How does a binder grip a surface where acidic side chains sit beside greasy ones and a strand leaves its backbone exposed? Burying the greasy groups can pay, but nearby charges and backbone groups give up water and need new partners. That is the problem posed by this site on a DUF5615 domain-containing protein from Halobacteria, and the binder here is a nanobody. All structures and binding outcomes below are predictions, with no experimental affinity data behind them.

Target sequence: MSYRVLVGENLDPQTALFLRNRGHDALHVSEVLGSGTEDDAIAKYAREQEYVILTNDRDFVALERTHELKVVLATDNDMPAHEIANTVDELAELVPESTDLGRVTWV

Starting nanobody: QVQLQESGGGLVQAGGSLRLSCAASGSVSSIIGMGWYRQAPGKQREFVAISGAERIIYAGSVKGRFTISRDNAKNTVYLQMNSLEPEDTAVYYCNVVTRTSEYWGQGTQVTVSA

Predicted complex (target, then binder):
């Protein structure tokens, strides 16, 4: 199974590469939006393009109050990019339809 | 084929607790995940929690209040639901995932009164 994943600014861009290598449609924010893009603009882009947002930023999760998003929150800030990607890949295997995810999923 | 038997739903006041169970039988050696979804009237079905081989994953709306666990010897998954709120009112469905398919229980009603 595959997801459409927008990887947040605070995560290593290699996370998106590892996700693409697993067959996901994944981009890092820097690949599609400029550096320093406001969180509200990132959220709008993800909603309009039907991305699940992958982030470790708990403040971004609070901002979902401004947009209807599906956010996957990586809870271990020390996890290397390939392990973050493995976790999301397992999520997609266990929950095949990203439309079944709620606003926040803790991984 | 995998067959599922759910139990444990019911009516409870806000702040209360319930524990759901789902036992899998049949071709159980192929199971990679066991978990729960829910659907409130007029709403889209949503993911609640799932226990995979290496990870347990929760929806944010239930994290810290609900706990999923498995008894692999009995091929049974449990959902301990604490601090229930009226917004948790839904039909809860057991979900079992294999490499090739997924299986669904018939659902059990959980009703949380104010």
């Amino acid at each position: 199974m595959s997801y459409r994943v927008l990887v947040g600014e605070n995560l290593d861009p290699q996370t998106a590469l590892f996700l693409r290598n697993r067959g996901h449609d994944a981009l890092h924010v820097s690949e599609v939006l400029g550096s320093g893009t406001e969180d509200d603009a990132i959220a709008k882009y993800a909603r309009e393009q039907e991305y699940v947002i992958l982030t470790n930023d708990r403040d971004f999760v609070a901002l979902e109050r401004t947009h209807e998003l599906k956010v996957v929150l990586a809870t271990d800030n020390d996890m290397p990019a390939h392990e973050i990607a493995n976790t999301v890949d397992e999520l997609a295997e266990l929950v095949p339809e990203s439309t079944d995810l709620g606003r926040v999923t803790w991984v | 084929q995998v067959q599922l038997q759910e139990s444990g739903g019911g009516l409870v006041q806000a702040g209360g607790s319930l524990r759901l169970s789902c036992a899998a039988s049949g071709s159980v050696s192929s199971i990679i995940g066991m978990g729960w979804y829910r659907q409130a009237p007029g709403k889209q079905r949503e993911f609640v929690a799932i226990s995979g081989a290496e990870r347990i994953i929760y929806a944010g709306s239930v994290k810290g209040r609900f706990t999923i666990s498995r008894d692999n010897a009995k091929n049974t998954v449990y959902l301990q639901m604490n601090s229930l709120e009226p917004e948790d009112t839904a039909v809860y469905y057991c979900n079992v995932v294999t490499r090739t398919s997924e299986y669904w229980g018939q659902g059990t009603q959980v009703t949380v009164s104010a």

Numbering is sequential along each chain, without an antibody scheme. Mutations always belong to the nanobody, and each trial is built on, and compared with, the best design so far.

## Trial 1: positions 55 and 102

What do R55T in CDR2 and E102Q in CDR3 do? Together they give a predicted gain, and both are carried forward. R55 touched target helix residues T87 and E90, hydrogen-bonding to the first and forming a salt bridge with the second. T55 instead rests against E90 and hydrogen-bonds to it. Q102 settles onto target loop residue P96, which E102 only grazed. The binder's E54 also no longer sits close to E90, so relief of charge repulsion may contribute.

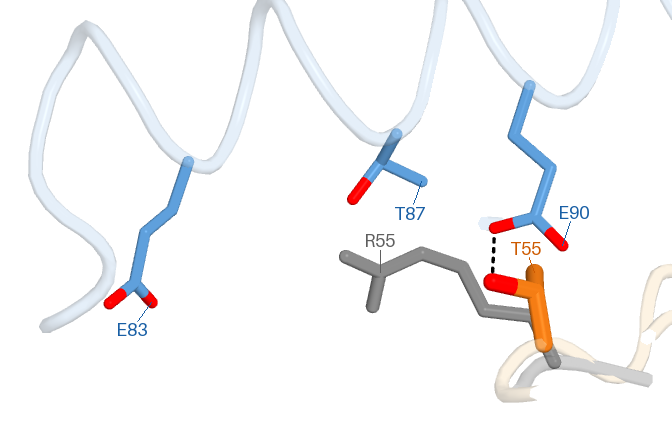
R55T near target E83, T87 and E90, with the old side chain gray, the new one orange and target residues blue. In every panel, a dashed line is a polar contact in that particular model; only those that persist from model to model count as bonds in the text.

## Trial 2: positions 58 and 102

How do Y58W in CDR2 and Q102W fare? The variant is expected to be a much weaker binder. W58 keeps the backbone pairing with target strand residue W106, W102 still meets target P96, and the binder's A53 gains a backbone hydrogen bond to target E90. These contacts do not explain the loss.

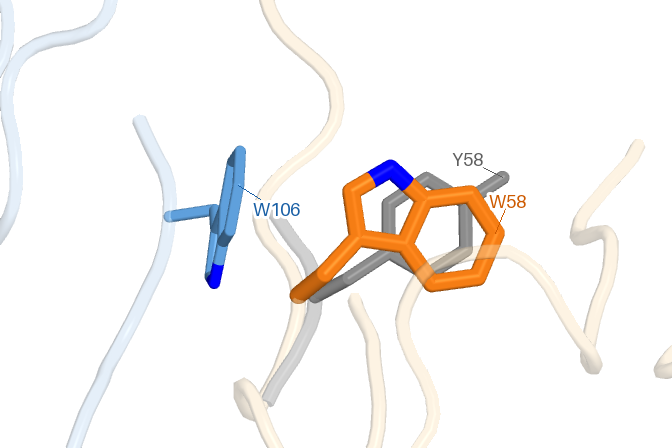
Y58W beside target W106.

## Trial 3: positions 32 and 102

What comes of I32K in CDR1 with Q102R? The pair is predicted to be neutral and is not kept. K32 retains the contact with target helix residue E93 and adds a salt bridge. R102 stays on target P96 and hydrogen-bonds to the backbone of E93 and L94. Binder residues 53 and 54 gain backbone bonds to target E90, and V97 meets target L94. The cost of stripping water from the new charges may offset these additions.

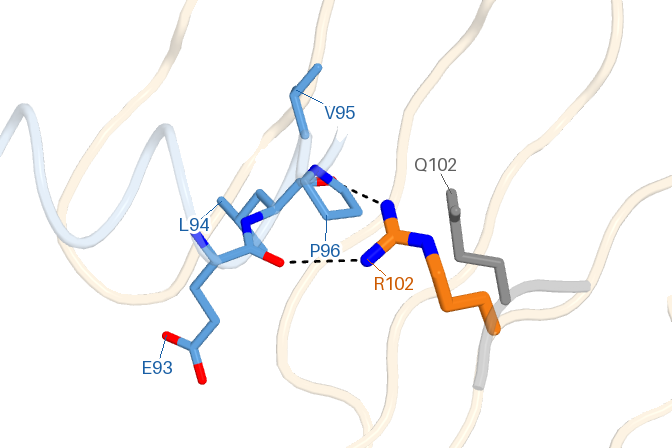
Q102R with target E93, L94, V95 and P96.

## Trial 4: positions 53 and 54

What happens with A53R and E54R in CDR2? They are predicted to strengthen binding, and both are kept. A53 only brushed target E90, and E54 had no lasting contact. Now R54 lies against E90 in a salt bridge, and the backbones of R53, R54 and T55 hydrogen-bond to it. The loop seems to cradle the carboxylate, with a charge that now complements it.

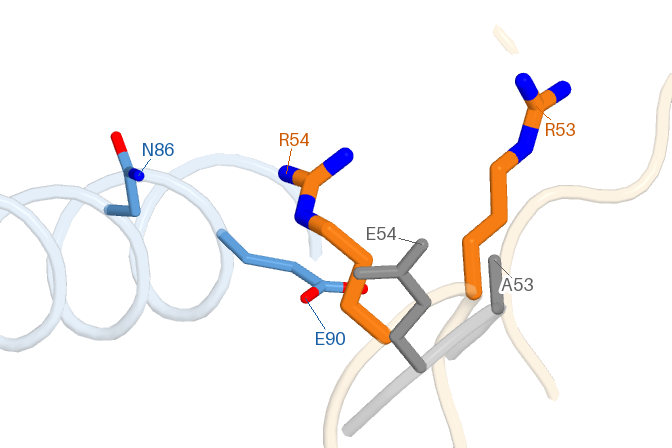
E54R and A53R near target N86 and E90.

## Trial 5: positions 33 and 102

Where do G33R in CDR1 and Q102N lead? They lead to a large predicted loss. G33 lay just at the edge of target L94, and Q102 rested on target P96, but the variant cannot be placed reliably. Crowding where glycine had no side chain is one possible cause.

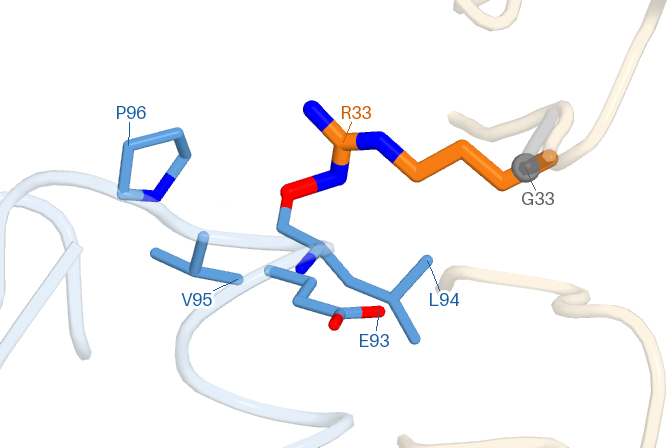
G33R with target E93, L94, V95 and P96.

## Trial 6: positions 57 and 102

What is the effect of I57L in CDR2 with Q102S? It is computed to be highly unfavorable. Like isoleucine, L57 touches target L91 on the helix and V107 on the strand, while the short S102 lets go of target P96. That lost contact or leucine's different branching could be responsible.

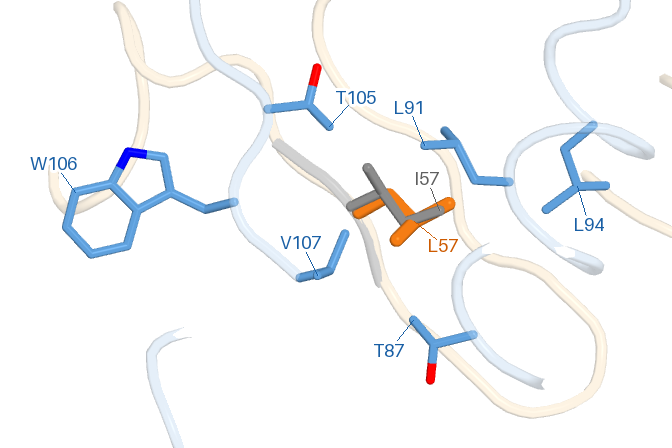
I57L among target T87, L91, L94, T105, W106 and V107.

## Trial 7: positions 32 and 97

What follows from I32L with V97L in CDR3? The pair is predicted to be strongly deleterious. L97 presses on target E93 and L94, which valine only skimmed. However, L32 keeps only E93 where isoleucine also reached L94, and the binder's Q102 leaves target P96. The larger residue 97 may displace its neighbors.

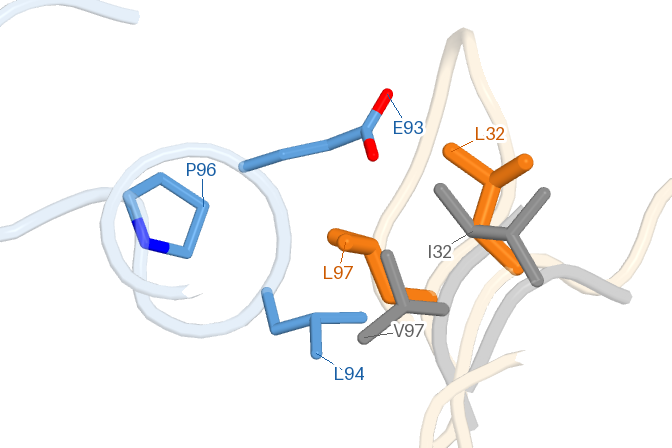
V97L and I32L near target E93, L94 and P96.

## Trial 8: positions 55 and 56

How do T55R and I56N in CDR2 compare? Predicted binding is about unchanged, and neither is kept. R55 trades threonine's hydrogen bonds to target E90 for a salt bridge, and regains its hydrogen bond to target T87. Residue 56 makes no lasting contact in either form. The two ways of engaging this helix appear comparable here.

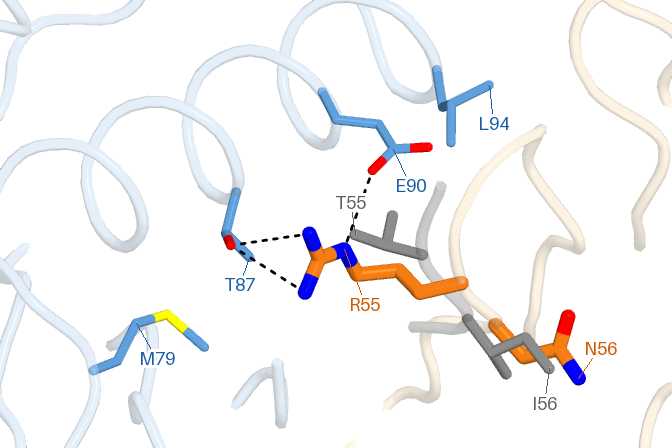
T55R and I56N with target M79, T87, E90 and L94.

## Trial 9: positions 58 and 102

What does Y58W do alongside Q102V? The variant is expected to be a weaker binder. The backbone pairing with target W106 persists, but V102 loses glutamine's contact with target P96. A larger ring adds no new contact at 58, though neither mutation can be blamed alone.

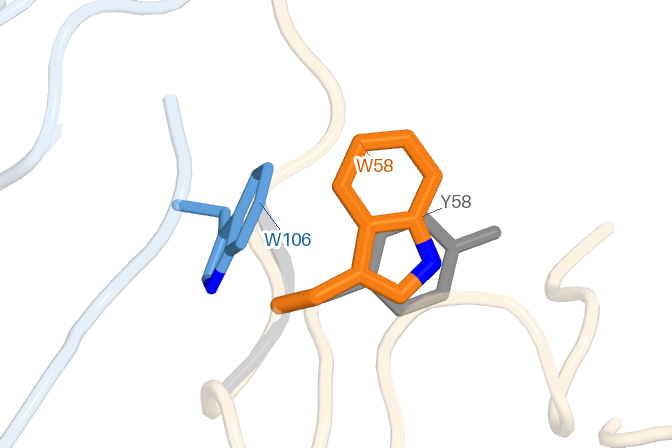
Y58W next to target W106.

## Trial 10: positions 32 and 53

What results from I32L with R53G? The result is a predicted loss. L32 again misses target L94, and binder residues 53 to 55 lose their backbone hydrogen bonds to target E90. Glycine's flexibility may loosen the loop around that carboxylate.

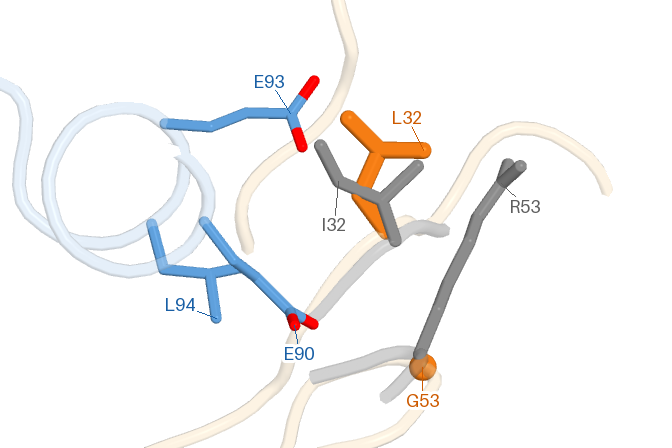
I32L and R53G with target E90, E93 and L94.

## Trial 11: positions 52 and 57

How does G52A in CDR2 combine with I57L? The combination is predicted to weaken binding greatly. A52 leans on target L94, which glycine scarcely reached, and L57 keeps target L91 and V107. Yet the backbone bonds from binder residues 53 to 55 to target E90 vanish, suggesting that the added methyl group or the reshaped residue 57 shifts the loop.

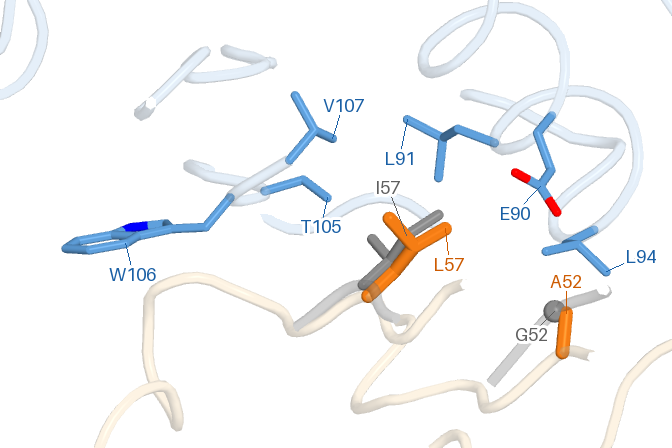
I57L and G52A among target E90, L91, L94, T105, W106 and V107.

## Trial 12: positions 54 and 58

What about R54K and Y58K? They are computed to be unfavorable. K58 preserves the backbone pairing with target W106. K54, although still positive, loses arginine's salt bridge and backbone bond to target E90, and the binder's T55 loses its backbone bond too. Positive charge alone seems insufficient to hold this arrangement.

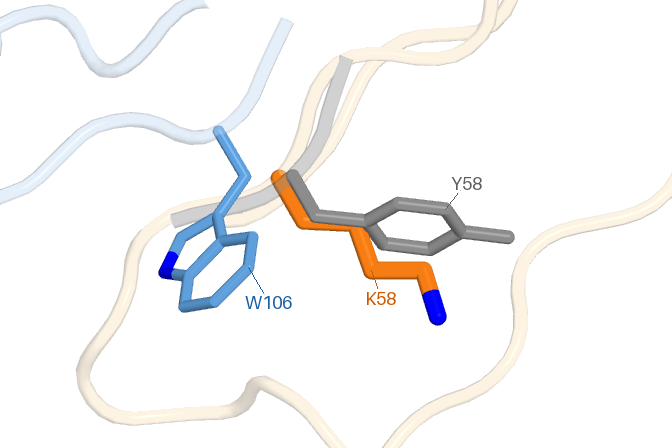
Y58K beside target W106.

## Trial 13: positions 33 and 50

What do G33M and the CDR2 mutation I50L bring? They bring a large predicted loss. I50 rested on target L94 with G33 just alongside, and the variant has no dependable binding position. Methionine may not fit the space that glycine left.

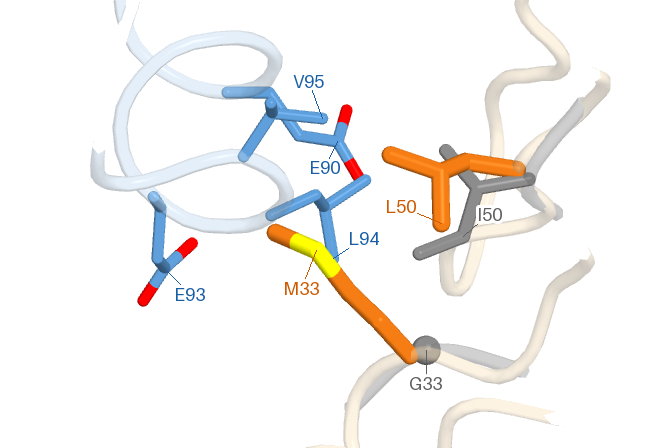
I50L and G33M, with the variant laid onto the earlier design's pose, near target E90, E93, L94 and V95.

## Trial 14: positions 52 and 102

How does the design respond to G52V and Q102I? It is expected to be a far weaker binder. The nanobody docks differently: V52 loses glycine's faint contacts with target E90 and L94, and residue 102 moves from target P96 to E93. As with alanine, a side chain at 52 may obstruct the loop's approach.

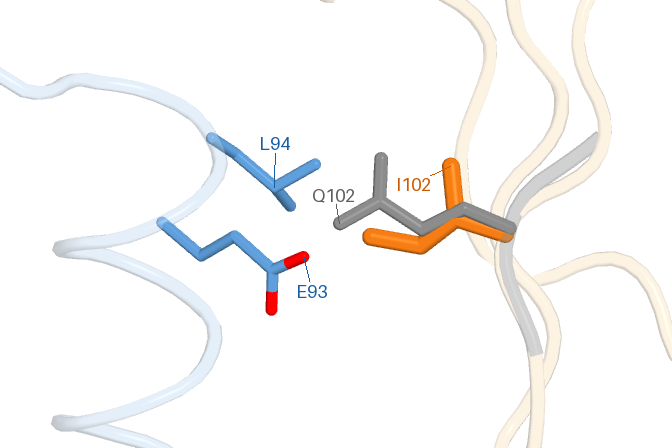
Q102I near target E93 and L94, with the old binder laid onto the new pose.

## Trial 15: positions 32 and 57

What happens when I32V accompanies I57L? The pair is computed to be very unfavorable. The shorter V32 only grazes target E93 and L94, while L57 still touches target L91 and V107. Every variant with I57L so far shows a large predicted loss, which hints at a shape mismatch, although it never appears alone.

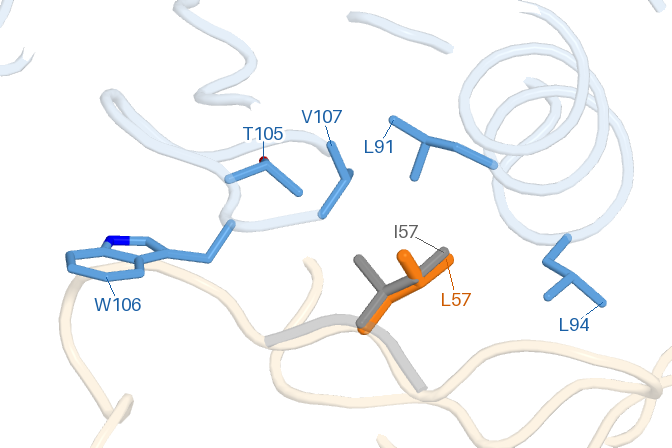
I57L among target L91, L94, T105, W106 and V107.

## Trial 16: positions 33 and 54

What is the outcome of G33S with R54G? They are predicted to be severely deleterious, and the model finds no trustworthy placement. G54 removes the side chain that bridged to target E90, while S33 adds one near target L94. Even serine may be too large there, though losing arginine could also matter.

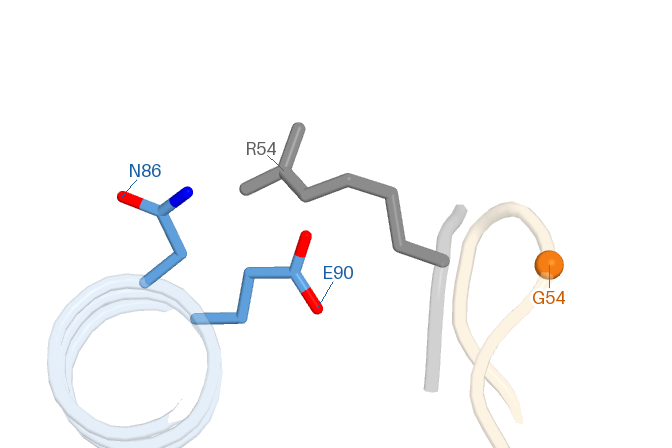
R54G near target N86 and E90.

## Trial 17: positions 50 and 57

What do I50M and I57M do? The variant is expected to be a stronger binder, and both are kept. M50 maintains the contact with target L94. M57 keeps target L91 and V107 and also reaches E90, while the binder's framework F47 gains target T105. Flexible, unbranched methionines may follow the surface between helix and strand more closely, though their separate contributions are unknown.

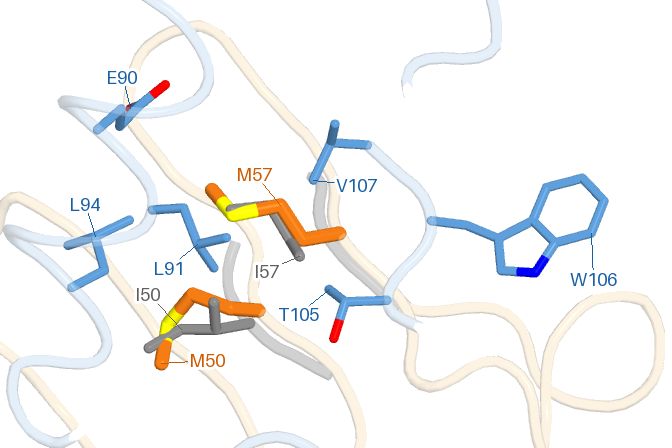
I57M and I50M among target E90, L91, L94, T105, W106 and V107.

## What this target wants

The best design overall carries I50M, A53R, E54R, R55T, I57M and E102Q, a large predicted gain over the start.

Final nanobody: QVQLQESGGGLVQAGGSLRLSCAASGSVSSIIGMGWYRQAPGKQREFVAMSGRRTIMYAGSVKGRFTISRDNAKNTVYLQMNSLEPEDTAVYYCNVVTRTSQYWGQGTQVTVSA

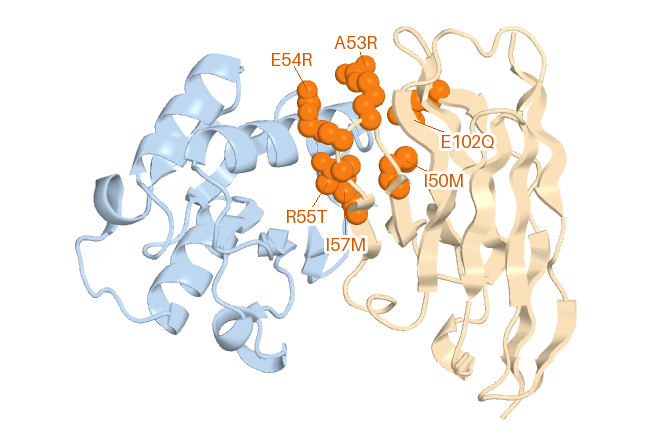
The final complex, with the target pale blue, the binder pale orange and side chains that differ from the start as orange spheres.

The predictions favor a CDR2 loop that offers backbone hydrogen bonds to target E90, with arginines at 53 and 54 and threonine or arginine at 55. They favor nonpolar cover for target L91, L94 and V107, from methionines at binder positions 50 and 57, I32 and V97. Glutamine at 102 suits target P96.

Other predicted contacts come from positions never mutated. The binder's Y37, R45 and F47 engage target D100, with F47 also covering V95, L101 and T105. The binder's G60 joins Y58 in backbone pairing with the target strand at V104 and W106, and K63 lies against W106.

Since mutations came in pairs, the cautions are inferences. The predictions favor keeping glycine at 33 and 52 and tyrosine at 58. They argue against leucine at 57, leucine or valine at 32, and changes that pull the CDR2 backbone away from target E90.